The target is an archaeal DUF5658 domain-containing protein.

Target sequence: MGLEDFIEARKDFIKDNKNLFIFLCAATALDAVTTYIGVKIVGIDSELYAPARGAFEIFGPEIGVFGLSAAYIYASAALAGNIERFTGFSSRVAGTIFAIPKAIGAAANTVTLATAVYTIYNAGLTLPQILEYLAK

Starting minibinder: SKKKIKKAVEAFLKAEFKHLIFWNPLKKALLDDEEDEDDSPFVKLLKAALKKNKDVKDIVSSVLESNEDLQDLTIESTLDLVDENVDDD

Modelled complex:
Amino acid sequence: MGLEDFIEARKDFIKDNKNLFIFLCAATALDAVTTYIGVKIVGIDSELYAPARGAFEIFGPEIGVFGLSAAYIYASAALAGNIERFTGFSSRVAGTIFAIPKAIGAAANTVTLATAVYTIYNAGLTLPQILEYLAK
Amino acid sequence: SKKKIKKAVEAFLKAEFKHLIFWNPLKKALLDDEEDEDDSPFVKLLKAALKKNKDVKDIVSSVLESNEDLQDLTIESTLDLVDENVDDD
Repeated sequence: MGLEDFIEARKDFIKDNKNLFIFLCAATALDAVTTYIGVKIVGIDSELYAPARGAFEIFGPEIGVFGLSAAYIYASAALAGNIERFTGFSSRVAGTIFAIPKAIGAAANTVTLATAVYTIYNAGLTLPQILEYLAK
Repeated sequence: SKKKIKKAVEAFLKAEFKHLIFWNPLKKALLDDEEDEDDSPFVKLLKAALKKNKDVKDIVSSVLESNEDLQDLTIESTLDLVDENVDDD
């Protein structure tokens, strides 16, 4: 497989599946933002997905989170296009499979973050008390 | 083969679902109510909050269970999609 064939197949995917590609980008971006917030609040050690945690340790959370996200979008589109080109398997189906976990991850991270905020808020802790815990 | 593709898709989704960065602190705070010096500041805060308002524990438990159910449903639905779109050759 040549590099130009890989790039061309990605362009074919985007051309043929524009709305899905937009959704993949949006879902991956939301997942990245919620992950970044989580890493800053909870710390790198809370990330149990080893490739992601390794990237955070080596490159820092800014490059690690957003760099991996950009790479994911590019690779997903390229793989979906190449899978269709070489096997005939629908690039729409492959692209959907790649987008689903980012959409679910973004939603789950958002819901669990909201739950954490609700828990803290309903405990009646003062802002100085909250800051005291987070400063440690 | 179809069987190998489904196995790879399932493994992919399970790996991606380990990326639930707020899930693990909530679960740890819910299941382990003892103070632990090794806990992150966020987990310590959640443990303190859950001690002060025990009624919220049921809500947290329900949210965690719903997320587990959603993961299982997502995997099953995606494997069904693969079944519908992959030849048996």

All structures and changes in binding described here came from prediction, not experiment.

The starting minibinder served as the first reference. H19N replaced its His19, which hydrogen-bonded to the target's Asp31, Thr35 and Glu47. The design was expected to bind about as well as before. Asn19 only grazed the target's Ala52, so the histidine's bonds apparently contributed little overall.

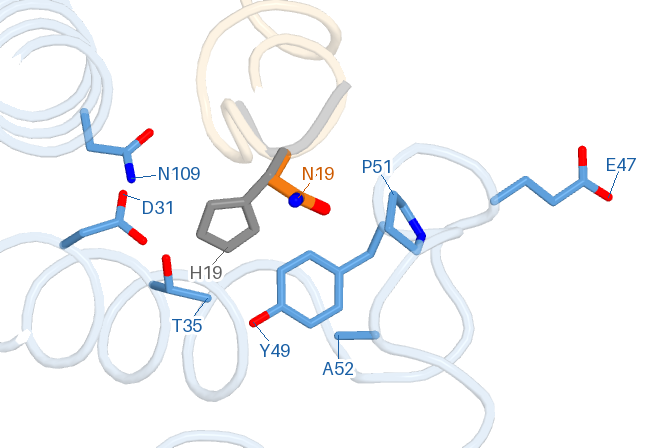
H19N is shown near the target's Asp31, Thr35 and Glu47, with the old side chain gray, the new one orange and target residues blue. These views use one predicted model apiece and draw its polar contacts as dashes; the description keeps to bonds found in a majority of the models.

E16L removed a binder glutamate that lay against the target's Pro101 and formed a salt bridge with Lys102. A weaker binder was expected. Leu16 touched Pro101 and Tyr72 on the target, but this nonpolar contact probably could not replace the charge pairing.

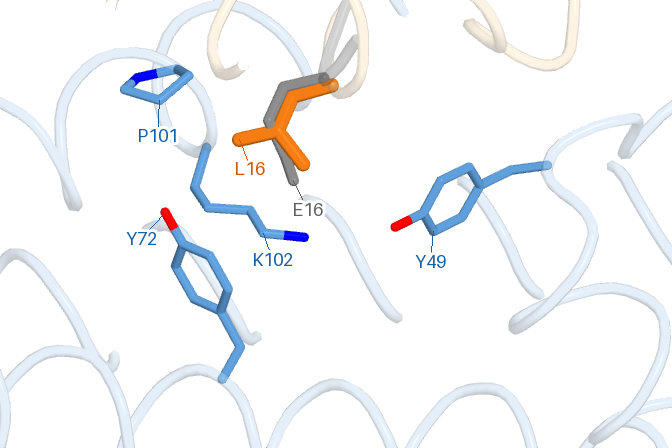
E16L is shown with the target's Tyr72, Pro101 and Lys102.

H19G took away the binder's His19 side chain, and with it the bonds to the target's Asp31, Thr35 and Glu47. Expected binding was essentially unchanged. Gly19 barely reached the target's Tyr49, further suggesting that the histidine was dispensable.

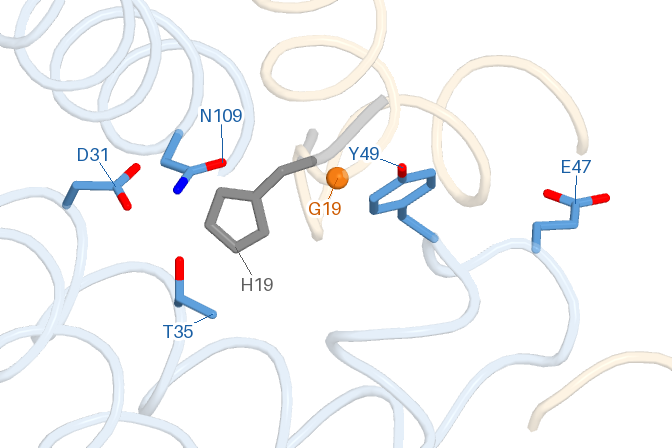
H19G is shown with the target's Asp31, Thr35, Glu47 and Tyr49.

F12T, F42M and V63A came together. The binder's Phe12 had rested on the target's Tyr72, Ile97, Phe98 and Pro101, its Phe42 on Ile41, Val42 and Ala116, and its Val63 on Thr115. This design was expected to be a far weaker binder. It could not be placed reliably on the target. Losing hydrophobic bulk in three helices was a plausible cause, though no single substitution could be blamed.

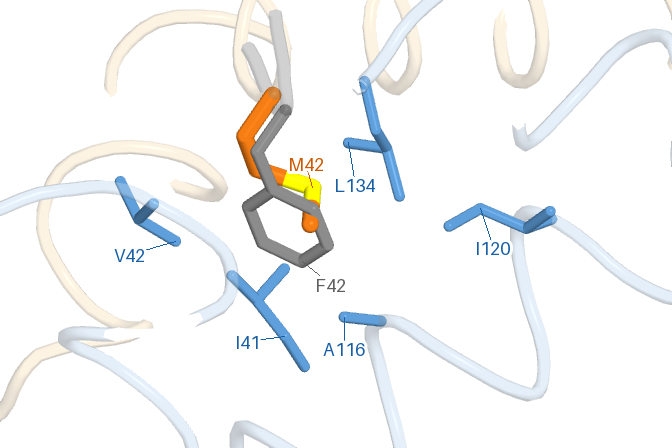
F42M is shown with the target's Ile41, Val42 and Ala116.

V56L lengthened a side chain in the binder's fourth helix that touched the target's Tyr118 and Thr119. The result was expected to be a stronger binder and became the reference. Leu56 kept both partners and also reached Asn122 and Ala123, probably filling space that valine had left open.

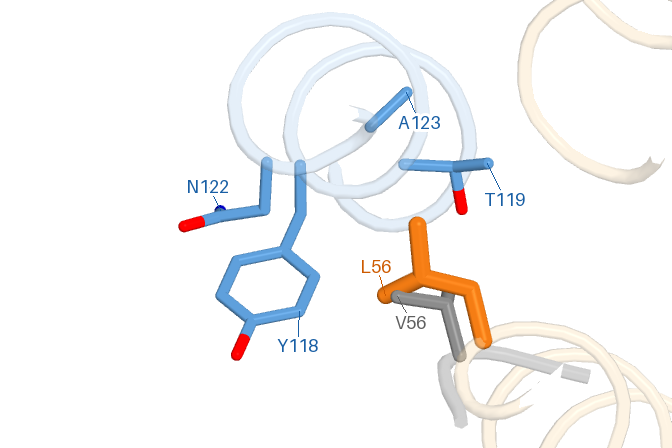
V56L is shown with the target's Tyr118, Thr119, Asn122 and Ala123.

N53T altered a binder loop, where Asn53 hydrogen-bonded to the backbone of the target's Asn122 and touched Ala123. The design was expected to be a weaker binder. Thr53 made no lasting contact with the target. Its hydroxyl sits closer to the main chain than asparagine's amide and likely fell short.

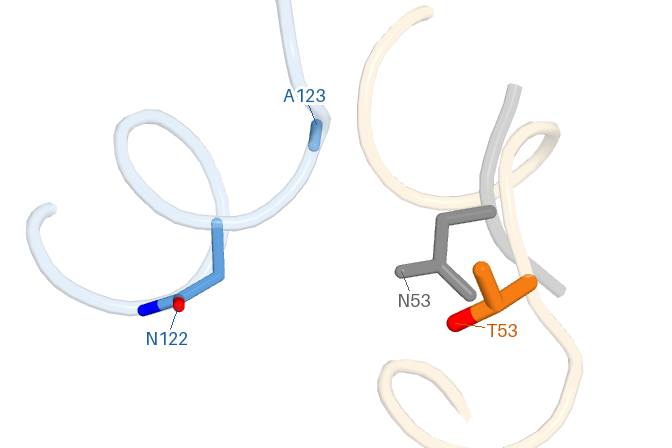
N53T is shown with the target's Asn122 and Ala123.

In the binder's third helix, L45N replaced a leucine nestled among the target's Ile120, Ile130, Tyr133 and Leu134. A far weaker binder was expected. Asn45 met only Ile120 and Leu125. A short, polar amide presumably covered this greasy patch poorly and gave up water without finding hydrogen-bond partners.

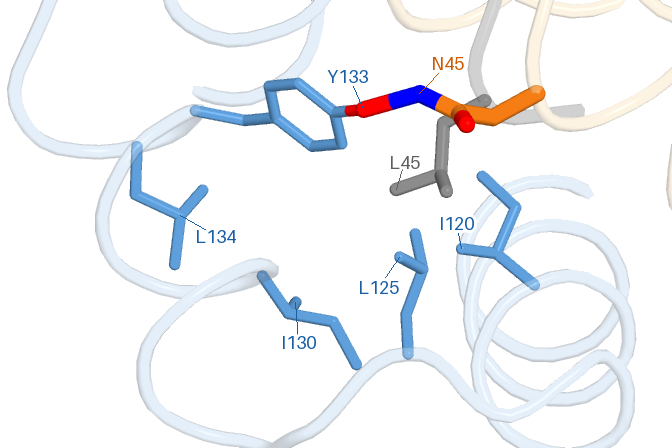
L45N is shown with the target's Ile120, Leu125, Ile130, Tyr133 and Leu134.

L56A shortened the binder leucine that spanned the target's Tyr118, Thr119, Asn122 and Ala123. This was expected to give a weaker binder. Ala56 merely brushed Thr119. Taken with valine and leucine, alanine suggested that this site rewarded nonpolar reach.

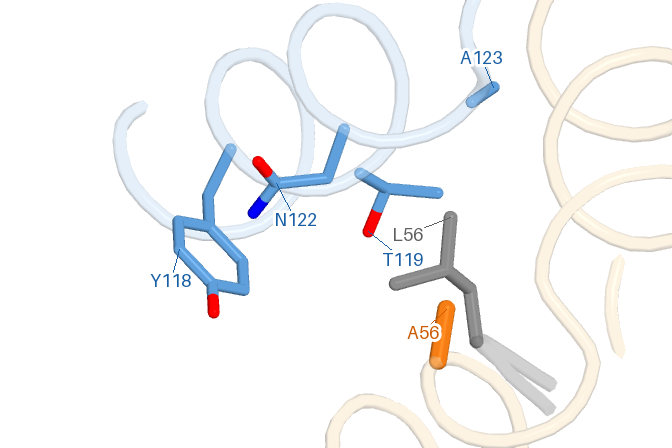
L56A is shown with the target's Tyr118, Thr119, Asn122 and Ala123.

L13Y, H19N and P25I were combined next. The binder's Leu13 had touched the target's Pro101, its His19 had bonded to Asp31, Thr35 and Glu47, and its Pro25 had touched Val42. Expected to be a stronger binder, this design became the reference with all three substitutions. Tyr13 covered the target's Ile97, Ile100 and Pro101 and hydrogen-bonded to the Ile97 backbone, while Asn19 lay on Tyr49 and Ile25 stayed on Val42. Since H19N alone had been neutral, the gain may have come from the other two, but neither was tested separately.

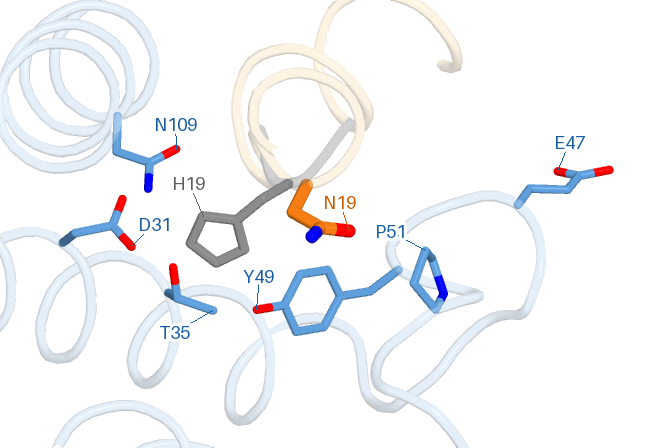
H19N is shown with the target's Asp31, Thr35, Glu47 and Tyr49.

L45M changed the binder leucine then touching the target's Ile120, Ile130 and Tyr133. The design was expected to bind comparably, and leucine stayed. Met45 contacted Ile120, Tyr133 and Leu134. Unlike asparagine, methionine offered a sizeable nonpolar side chain, which seemed to be what this patch required.

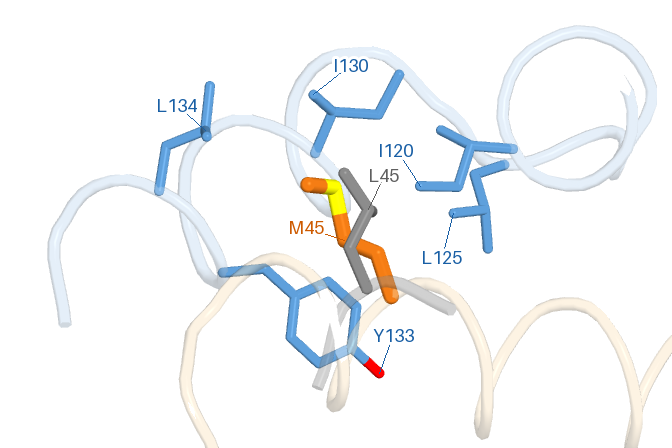
L45M is shown with the target's Ile120, Ile130, Tyr133 and Leu134.

W23K replaced a tryptophan in the binder's second helix that leaned on the target's Thr112. A stronger binder was expected, and it became the reference. Lys23 hardly touched Thr112, so its own contacts did not explain the gain. Elsewhere, the binder's Lys28 met the target's Leu48 and its Lys52 bonded to the Gly124 backbone, hinting at an indirect effect.

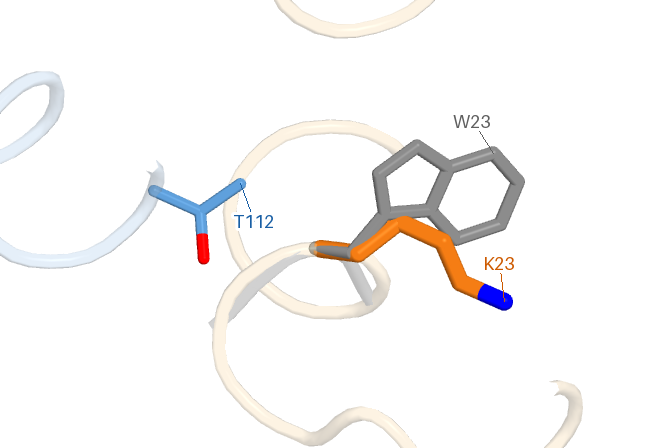
W23K is shown with the target's Thr112.

L26F enlarged a binder residue seated on the target's Thr112, Thr115 and Ala116. The design was expected to be a weaker binder. Phe26 had the same partners, but the binder's Asn19 and Lys52 lost hydrogen bonds to the target's backbone at Ala50 and Gly124. The rigid ring may have nudged the binder out of position.

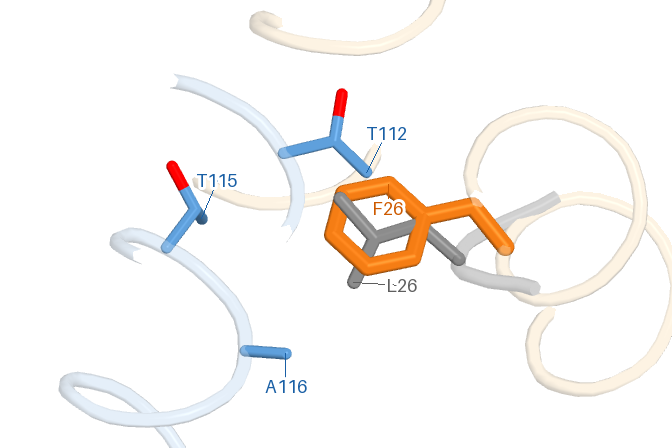
L26F is shown with the target's Thr112, Thr115 and Ala116.

L70M exchanged a leucine in the binder's fourth helix that touched the target's Ile104. No real change in binding was expected, and the reference stood. Met70 kept Ile104 and added Ala108, while the binder's Thr78 left the target's Ile97, perhaps an even trade.

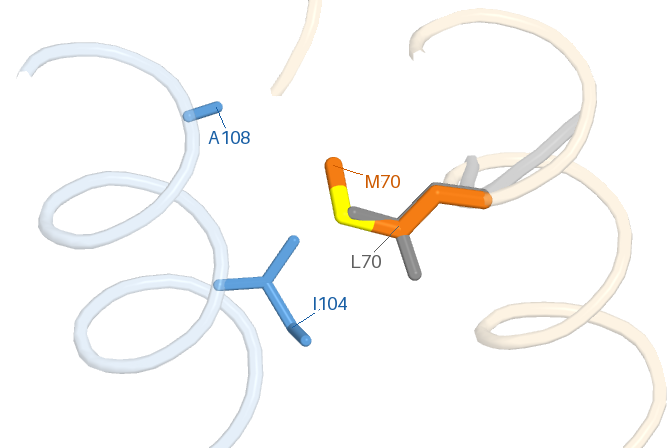
L70M is shown with the target's Ile104 and Ala108.

I21R put a charge where the binder's isoleucine lay among the target's Gly38, Val39, Leu48 and Tyr49. This was expected to make a weaker binder. Arg21 kept Gly38 and Val39 and formed a backbone hydrogen bond with Asn109, but lost Leu48 and Tyr49. The binder's Asn19 and Asn24 also lost their bonds to that target loop, suggesting that isoleucine had helped hold it close.

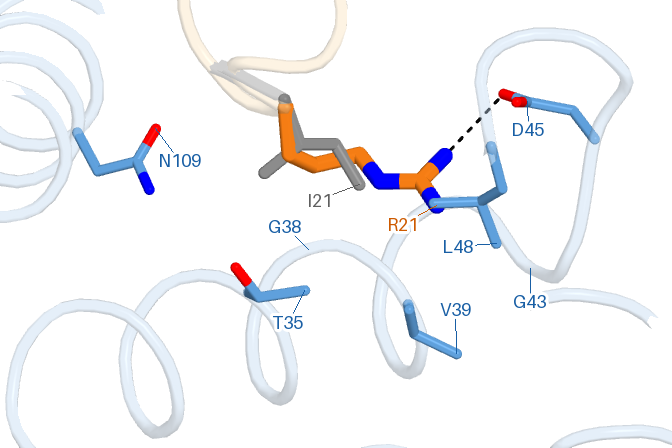
I21R is shown with the target's Gly38, Val39, Leu48 and Asn109.

N19I, N24F and L81V were made together. The binder's Asn19 had touched the target's Tyr49 and Pro51 and bonded to the Ala50 backbone, its Asn24 had bonded to the Leu48 backbone, and its Leu81 had rested on Val93. The expectation was a far weaker binder. Ile19 and Phe24 still touched Tyr49 and Leu48, respectively, but their side chains could not hydrogen-bond, and Val81 scarcely reached Val93. Any of these losses may have contributed.

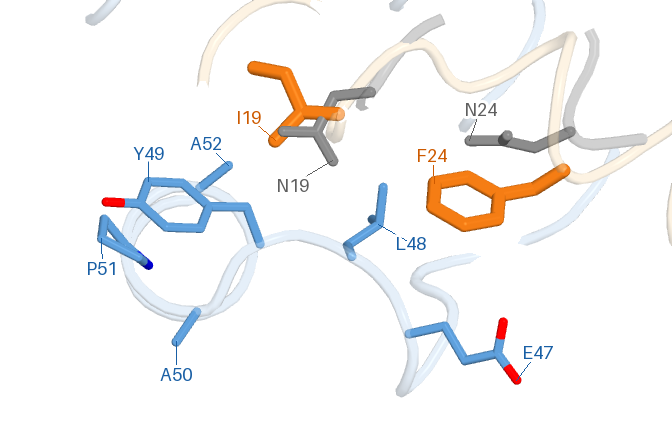
N19I and N24F are shown with the target's Leu48, Tyr49, Ala50 and Pro51.

F22W enlarged the binder ring that sat among the target's Ile37, Gly38, Ile41, Thr112 and Leu113. Binding was expected to remain about level, so phenylalanine stayed. Trp22 kept those partners, added Asn109 and Ala116, and hydrogen-bonded to the Thr34 backbone. The site seemed to accept either large ring, although the extra contacts brought no clear predicted benefit.

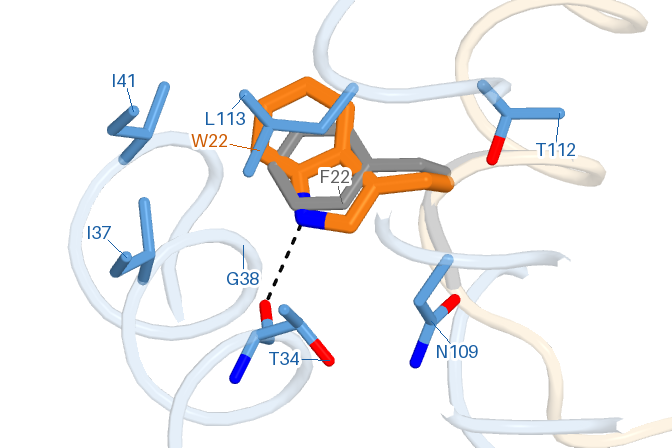
F22W is shown with the target's Thr34, Ile37, Gly38, Thr112 and Leu113.

I25Y replaced the binder isoleucine touching the target's Val42. The design was expected to be a weaker binder. Tyr25 touched both Val42 and Leu48, while the binder's Asn19 lost its bond to the target's Ala50. A ring bulkier than proline or isoleucine may have disturbed the fit against this loop.

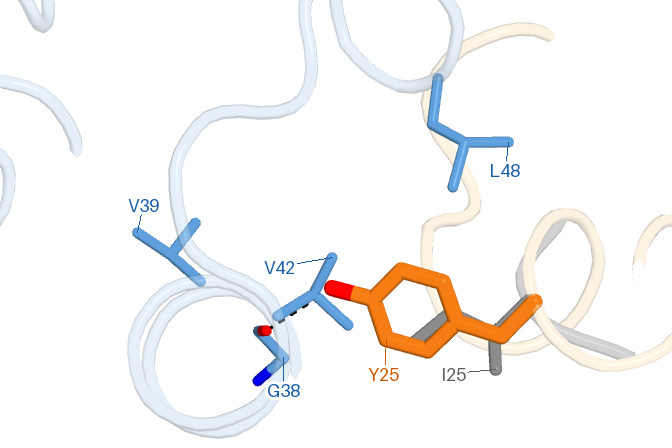
I25Y is shown with the target's Val42 and Leu48.

Y13E, F22H and V86Y formed another combination. The binder's Tyr13 had covered the target's Ile97, Ile100 and Pro101, its Phe22 had sat between the helices bearing Ile37 and Leu113, and its Val86 had touched Phe89. A far weaker binder was expected. Glu13 retained only Pro101 and lost the bond to Ile97, His22 retained only Thr112, and Tyr86 stayed on Phe89. Smaller, more polar residues at two hydrophobic sites were a likely cause, though their effects were not separated.

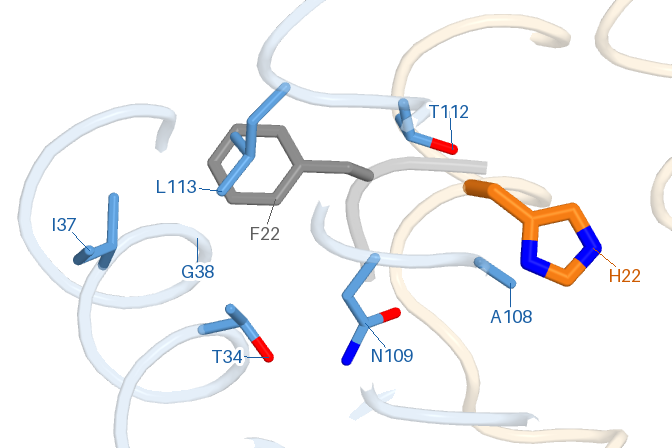
F22H is shown with the target's Ile37, Gly38, Thr112 and Leu113.

The best design overall carried L13Y, H19N, W23K, P25I and V56L. It had a confidently modelled interface and was expected to be a far stronger binder than the starting one.

Final minibinder: SKKKIKKAVEAFYKAEFKNLIFKNILKKALLDDEEDEDDSPFVKLLKAALKKNKDLKDIVSSVLESNEDLQDLTIESTLDLVDENVDDD

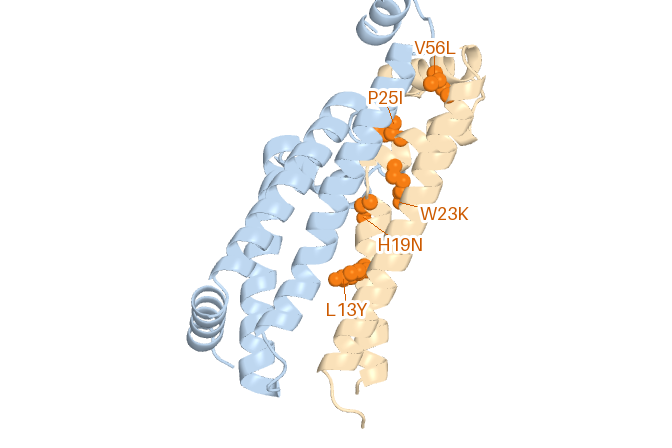
The final complex is shown with the target pale blue, the binder pale orange and the side chains that differ from the start as orange spheres.

For this target, the predictions favored well-fitted hydrophobic side chains along its helices. On the binder, that meant leucine or methionine at 45 against the target's Ile120 and Tyr133, and leucine at 56 against Tyr118 through Ala123. Isoleucine suited binder position 21, and leucine suited 26. Position 22 took phenylalanine or tryptophan equally well. Aromatics at 12, 13 and 42 also covered hydrophobic patches, though the evidence for them came only from combined substitutions.

Among polar contacts, the predictions favored the binder's Glu16 paired with the target's Lys102, and its Asn53 bonded to the Asn122 backbone. The binder's Asn24, and perhaps Asn19, appeared worth keeping beside the target loop around Leu48, and lysine was preferred to tryptophan at 23. They disfavored asparagine at 45, arginine at 21, a shortened side chain at 56, and aromatic rings at 25 or 26, where added bulk seemed to cost hydrogen bonds elsewhere.